The target is a bacterial acyltransferase.

Target sequence: MSNLLKEIHYQFRFALPIWFFLLLMNFLPDIGPIIRLRGLLISLFLPGRPKKLLIGRDVTLLSINKLRLGKDVYIAKGCWLNAVGGITFEDEVILAPYVVMSSTNHGFKDGSVKRGGSHPAPIVIKYGTWIAAHSVIAAGTIVGKGNIIGANSVVTKNTPDNVIMAGLPAKVVKDRVDNPSSISSKHDVVVK

Starting minibinder sequence: SIEKVAELAKKAFFEAENDEEYDELLDELFDEIDEILDNVGDDDEPDEVLLEIAIDIFDEVLSN

Here is the predicted structure of the unmutated complex.
């Protein structure tokens, strides 16, 4: 009991100032330097203090102590992330605008969602994945590395690596392939 | 020191000429924060120190 009360007090004392910073920064334009500053300030309070975090305007982060981000993550405008069951992004994940993730579900009992309780389950977005605008990731889902999740998709199950997913519910559309590599100008082909 | 962190933030946001220089200044900034947190005594809460750092960064970057 006293440990729970200390945890609640800590979260309100800490989470409220962050919410206030996010509120104040919504008065500023959604431009590169402000996106960088927003990311820097939020990163100080995240587990692991992730580097190069970019956060757009109107982003909502709940239970940020359970939000774990790798390096060079971008969370664009209007994203809504509830990390109560844990949310982890590996390095170089990009969320386009208005992506929604809630790491909890509700059960049903006696025909009612109010009776079934809350069932948290973690979400993991693996390395280098791009989640396009207005997509939803369900609780308990692992999105594989190098994915493209197409706009307006609902991902309800784990996905393989290096695929393009789309739809409601999202399904594999095809393999995602890298763009053709370019010849490096600073190394061995500068002669031409 | 917290003053050094605010100075590094100012440099990163106003003096960096490219993304690589920005990234290097941020790396140094986070190294300084880690040093500050390693030196926090029993009388200070680490989250209170982080809040002070955040306010100083906010003020330094947005007051210029």
């Amino acid at each position: 009991m006293s440990n729970l009360l200390k945890e609640i007090h800590y979260q309100f004392r800490f989470a409220l100032p962050i919410w206030f910073f996010l509120l104040l920064m919504n008065f500023l334009p959604d431009i590169g330097p402000i996106i960088r500053l927003r990311g820097l300030l939020i990163s100080l309070f995240l587990p692991g203090r992730p580097k190069k975090l970019l956060i757009g305007r109107d982003v909502t982060l709940l239970s940020i102590n359970k939000l774990r981000l790798g390096k060079d993550v971008y969370i664009a405008k209007g994203c809504w992330l509830n990390a109560v069951g844990g949310i982890t992004f590996e390095d170089e994940v990009i969320l386009a605008p208005y992506v929604v993730m809630s790491s909890t579900n509700h059960g049903f009992k006696d025909g009612s969602v109010k009776r079934g309780g809350s069932h948290p389950a973690p979400i993991v977005i693996k390395y280098g994945t791009w989640i396009a605008a207005h997509s939803v990731i369900a609780a308990g889902t692992i999105v594989g590395k190098g994915n493209i999740i197409g706009a307006n998709s609902v991902v309800t199950k784990n996905t393989p690596d290096n695929v393009i997913m789309a739809g409601l519910p999202a399904k594999v559309v095809k393999d995602r392939v890298d763009n053709p590599s370019s010849i490096s100008s600073k190394h061995d082909v500068v002669v031409k | 020191s917290i003053e050094k962190v605010a100075e590094l933030a100012k440099k990163a946001f106003f003096e960096a000429e490219n993304d690589e220089e920005y990234d290097e200044l941020l790396d140094e900034l986070f190294d300084e924060i880690d040093e500050i947190l390693d030196n926090v005594g029993d009388d200070d809460e680490p989250d209170e120190v982080l809040l002070e750092i955040a306010i100083d960064i906010f003020d330094e970057v947005l007051s210029n």

All structures and binding outcomes here are computed predictions, not measurements.

## Step 1: L62W

How does L62W look for binding? Poor: predicted binding deteriorates, and the starting design remains the incumbent, the best so far. Near the end of the binder's third helix, L62 rests against target L28 and L37. Tryptophan keeps only the L28 contact, which suggests that its broad, rigid ring fits these leucines less well.

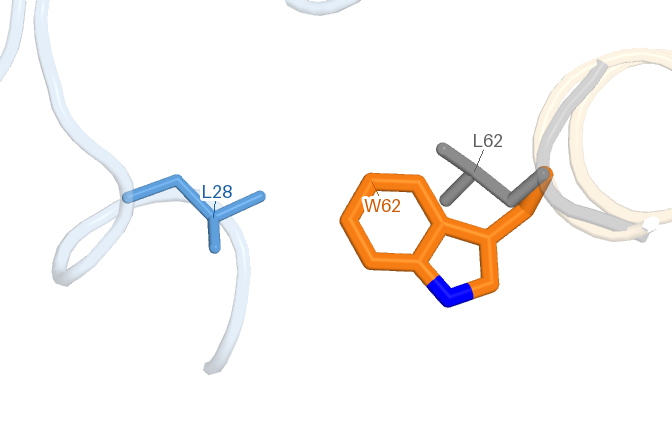
L62W beside target L28, with the old binder laid onto the new pose, the old side chain gray, the new one orange and the target's residues blue. Throughout, dashed lines are the polar contacts of just the one model drawn; the text goes by what most predictions agree on, which may be fewer bonds.

## Step 2: L29P

Would L29P strengthen the binder's grip on the target? No, the modelled grip weakens greatly, and the mutation is dropped. L29, in the binder's second helix, only grazes target L40. Proline makes no lasting contact, and binder L62 also loses target L28. Proline lacks the backbone NH needed for helical hydrogen bonding, so a disturbed helix is the likely cause.

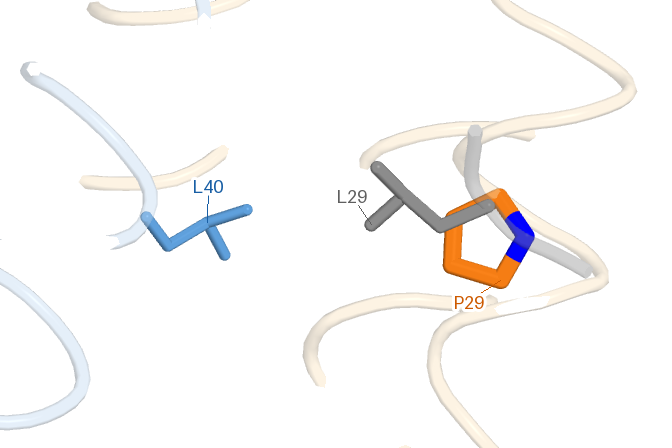
L29P beside target L40.

## Step 3: L51F

Suppose L51F were present: would this be a poorer binder? No, it is predicted to be a better one, and it becomes the incumbent. In the third helix, binder L51 touches target P17 and F45, whereas phenylalanine meets P17, F20 and F21. Packing among aromatic rings plausibly outweighs the contacts lost elsewhere, those of binder I57 with target L40 and binder L62 with target L28.

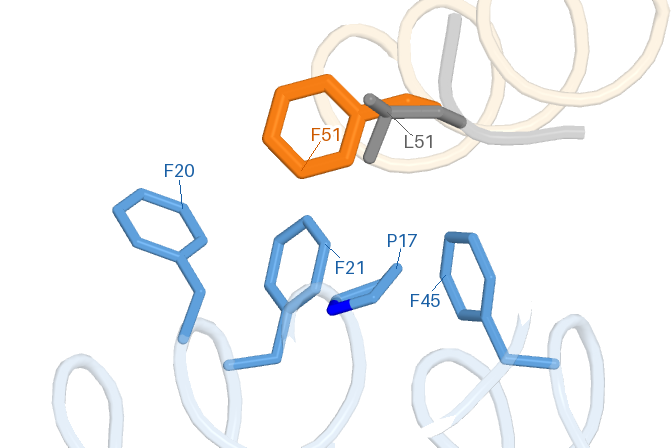
L51F among target P17, F20, F21 and F45.

## Step 4: F58G

Is the F58G variant worth synthesizing for tighter binding? No, it is expected to bind far worse, so F58 stays. This third-helix ring lies against target F21, L24 and L41, while glycine scarcely reaches L41. Binder L62 regains target L28, but removing the ring probably leaves a hydrophobic cavity, and flexible glycine may also loosen the helix.

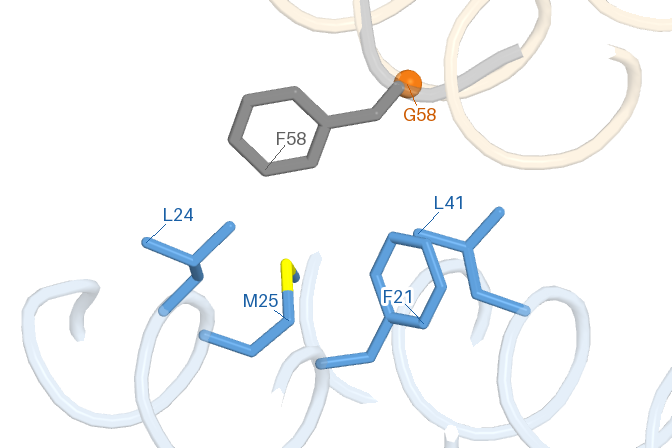
F58G among target F21, L24, M25 and L41.

## Step 5: L37W

Does the binder mutation L37W affect binding? It seems to: predicted binding weakens sharply, and the incumbent stands. The binder's L37, in the second helix, just brushes target R49. Tryptophan settles against that arginine, but binder F13 loses target L40, and binder F30 and L50 both lose target L44. The bulky ring may gain its contact by displacing the surrounding interface.

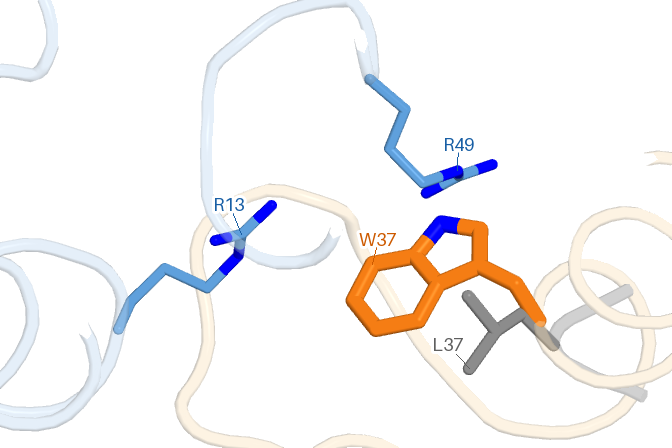
Binder L37W with target R13 and R49.

## Step 6: L50Y

How does L50Y affect the thermodynamic favorability of binding? It goes down steeply in the prediction, so leucine is kept. Either side chain reaches target L44 and F45 from the third helix. Elsewhere, target L40 trades binder F13 for binder L29 and I57, and target L44 loses binder F30. These exchanges do not clearly explain so large a drop, though tyrosine's bulk and hydroxyl may suit this oily patch badly.

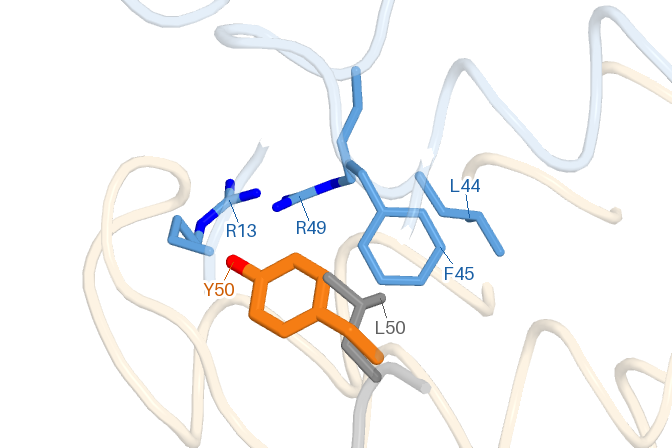
L50Y with target R13, L44, F45 and R49.

## Step 7: D47N

How does D47N look for binding? Unremarkable, with computed binding about unchanged, so it is not carried forward. Early in the third helix, binder D47 leans on target R13. Asparagine keeps that contact and adds hydrogen bonds to the backbone of target F12 and R13. Meanwhile binder L29 and I57 gain target L40, and binder F30 and L50 lose target L44. The gains and losses may cancel, especially as interface hydrogen bonds often just replace bonds to water.

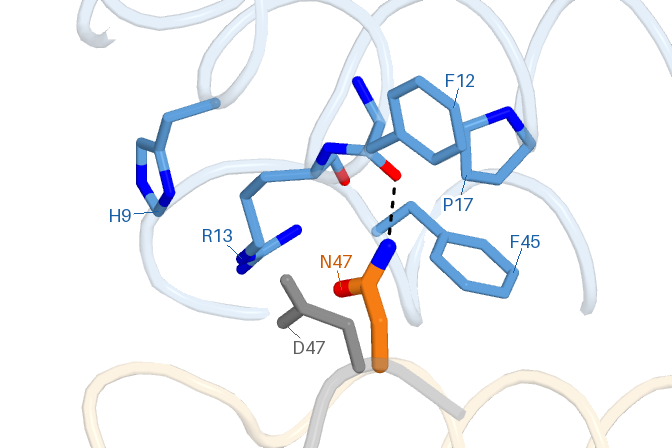
D47N with target H9, F12, R13, P17 and F45.

## Step 8: I55M

Would I55M tighten the binder's hold? No, predicted binding stays roughly where it was, and I55 remains. This third-helix isoleucine touches target F21, and methionine reaches F20 as well. Binder F58 also picks up target M25, and binder L62 target L28. The added contacts bring no clear benefit, perhaps because fixing a flexible methionine in place has its own cost.

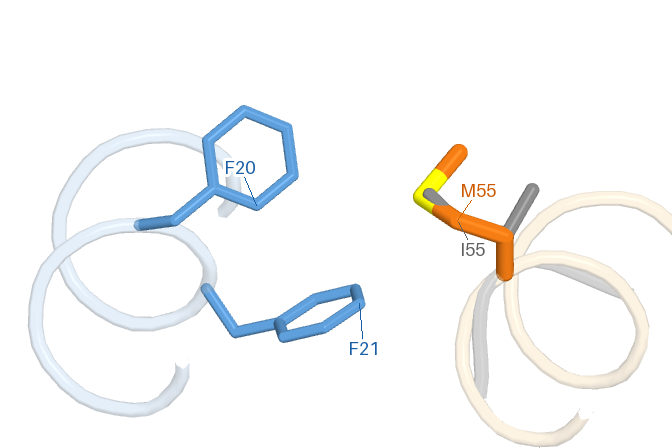
I55M beside target F20 and F21.

## Step 9: I57F

If I57F were present, would the binder be poorer? Yes, far poorer by prediction, and the incumbent is unchanged. Binder I57 sits against target L41 from the third helix. The variant cannot be placed reliably on the target, so there are no new contacts to interpret. One possibility is that the ring is too large for the space.

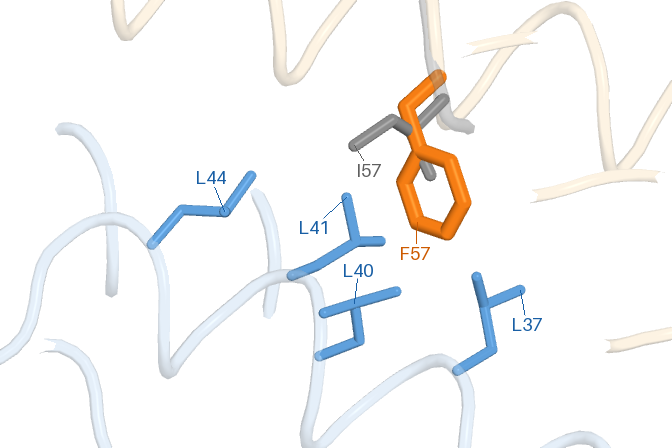
I57F with target L37, L40, L41 and L44.

## Step 10: A54Y

Is A54Y worth making if the goal is higher affinity? No, its predicted binding is much worse, so alanine stays. Binder A54, midway along the third helix, tucks against target F21 and F45. With tyrosine the bound arrangement is uncertain. Since a lone methyl group already reaches both target rings, there is probably little room for a large side chain.

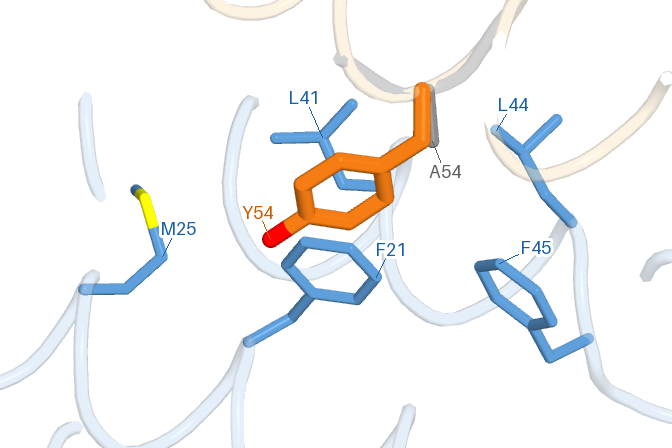
A54Y with target F21, M25, L41, L44 and F45.

## Step 11: I55K

Does I55K change how well the binder binds? Apparently so: modelled binding weakens, and the mutation is set aside. Binder I55 contacts target F21, but lysine finds no stable partner. Methionine keeps that contact and is tolerated, so the position seems to prefer a nonpolar side chain to a charged one drawn toward water.

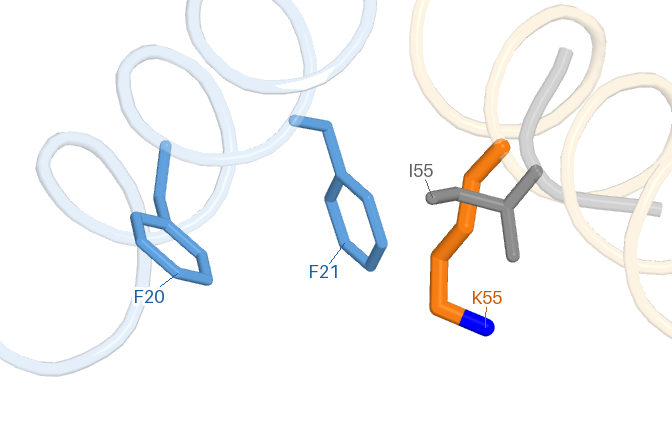
I55K beside target F20 and F21.

## Step 12: I33V

What does I33V do to the thermodynamic favorability of binding? It is predicted to go up, making L51F+I33V the incumbent. In the second helix, binder I33 only skims target L44, whereas valine nestles against it. Binder L29 also gains target L40, and binder F30 gains target R49. Valine is one carbon smaller, and that trim may let the helix seat more closely.

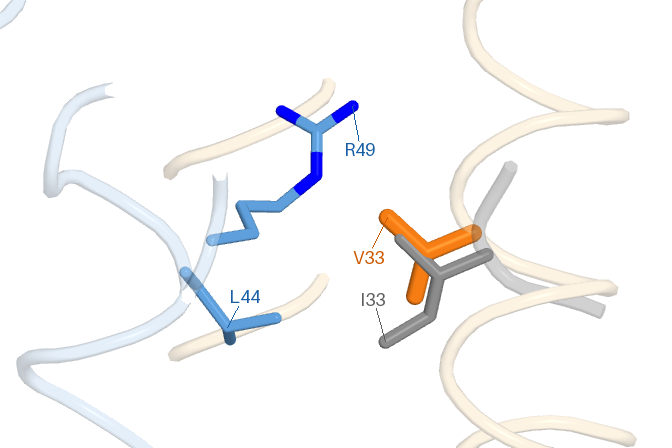
I33V beside target L44 and R49.

## Step 13: V61E

How does binding look with V61E? Very poor: it deteriorates greatly in the prediction, and valine is retained. Late in the third helix, binder V61 meets target L37, and so does glutamate. The contacts alone therefore do not explain the result. A likely cost is pulling a charged group out of water to lie beside a leucine that cannot compensate it.

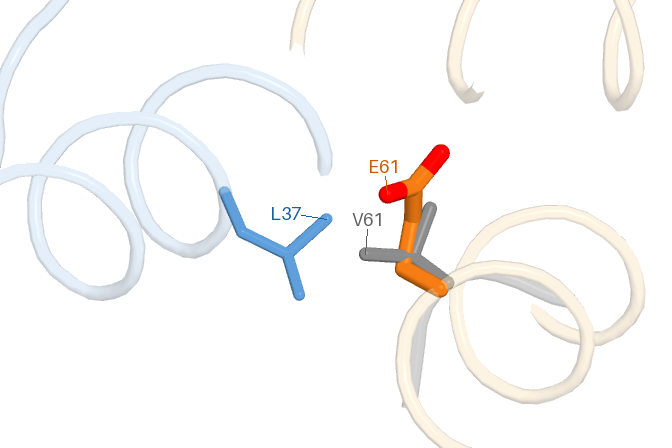
V61E beside target L37.

## Step 14: L62I

Would L62I give a stronger grip? No, the computed grip is about the same, so the incumbent keeps L62. That leucine now touches only target L37, while isoleucine touches both L37 and L28. Set beside L62W, this suggests that the position accepts a leucine-sized aliphatic side chain and that reaching target L28 adds little by itself.

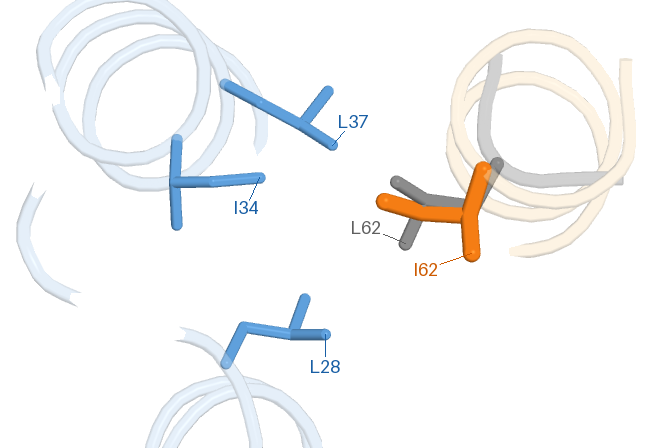
L62I with target L28, I34 and L37.

## Step 15: D34W

Suppose the binder carried D34W: would it bind more poorly? Yes, it is predicted to, and the mutation is left out. Binder D34, in the second helix, forms a salt bridge with target R49. Tryptophan lies against that arginine instead, and binder L62 regains target L28. These contacts apparently do not repay the loss of the charge pair.

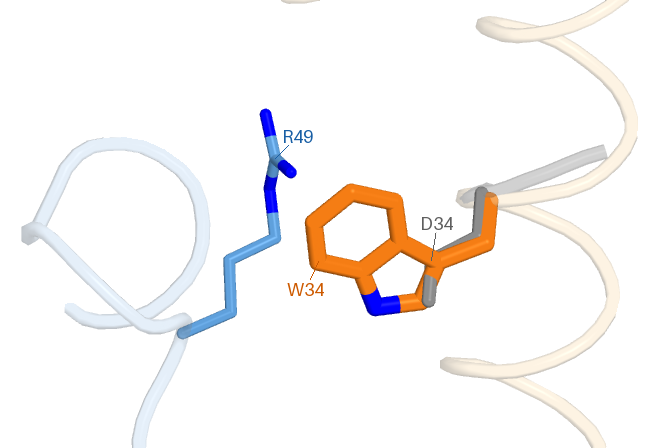
D34W beside target R49.

## The resulting design

The best design overall is L51F+I33V, which is predicted to bind far better than the start and has a confidently modelled interface.

Final sequence: SIEKVAELAKKAFFEAENDEEYDELLDELFDEVDEILDNVGDDDEPDEVLFEIAIDIFDEVLSN

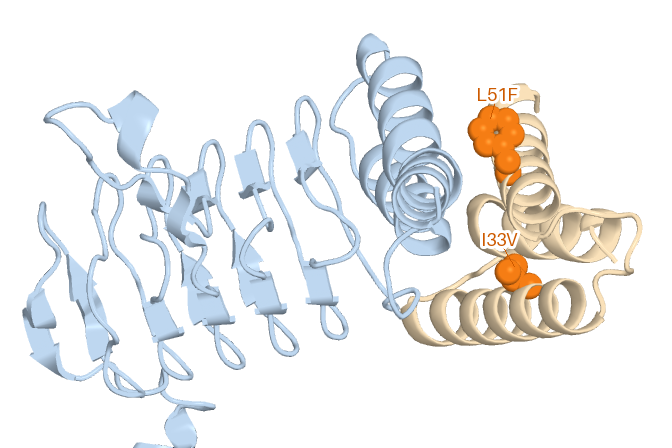
The final complex, with the target pale blue, the binder pale orange and the side chains changed by L51F+I33V as orange spheres.

The predictions favor a closely fitted hydrophobic face on the binder's third helix. Aromatic rings suit position 51, against target F20 and F21, and position 58, against target L24, M25 and L41. Between them, a small A54 fits against target F21 and F45. Medium-sized nonpolar side chains suit binder positions 50, 55, 57, 61 and 62, with some latitude at 55 and 62.

On the second helix, the models favor compact V33 against target L44, with binder L29 and F30 covering target L40. Binder D19, D23, D27 and D34 pair with target R36, K52, K51 and R49, respectively, although only D34 is tested by mutation.

The predictions argue against large aromatics at binder positions 34, 37, 50, 54, 57 and 62, lysine at 55, glutamate at 61, proline at 29 and glycine at 58. They favor side chains matched to their site in size and polarity over those that simply make more contacts.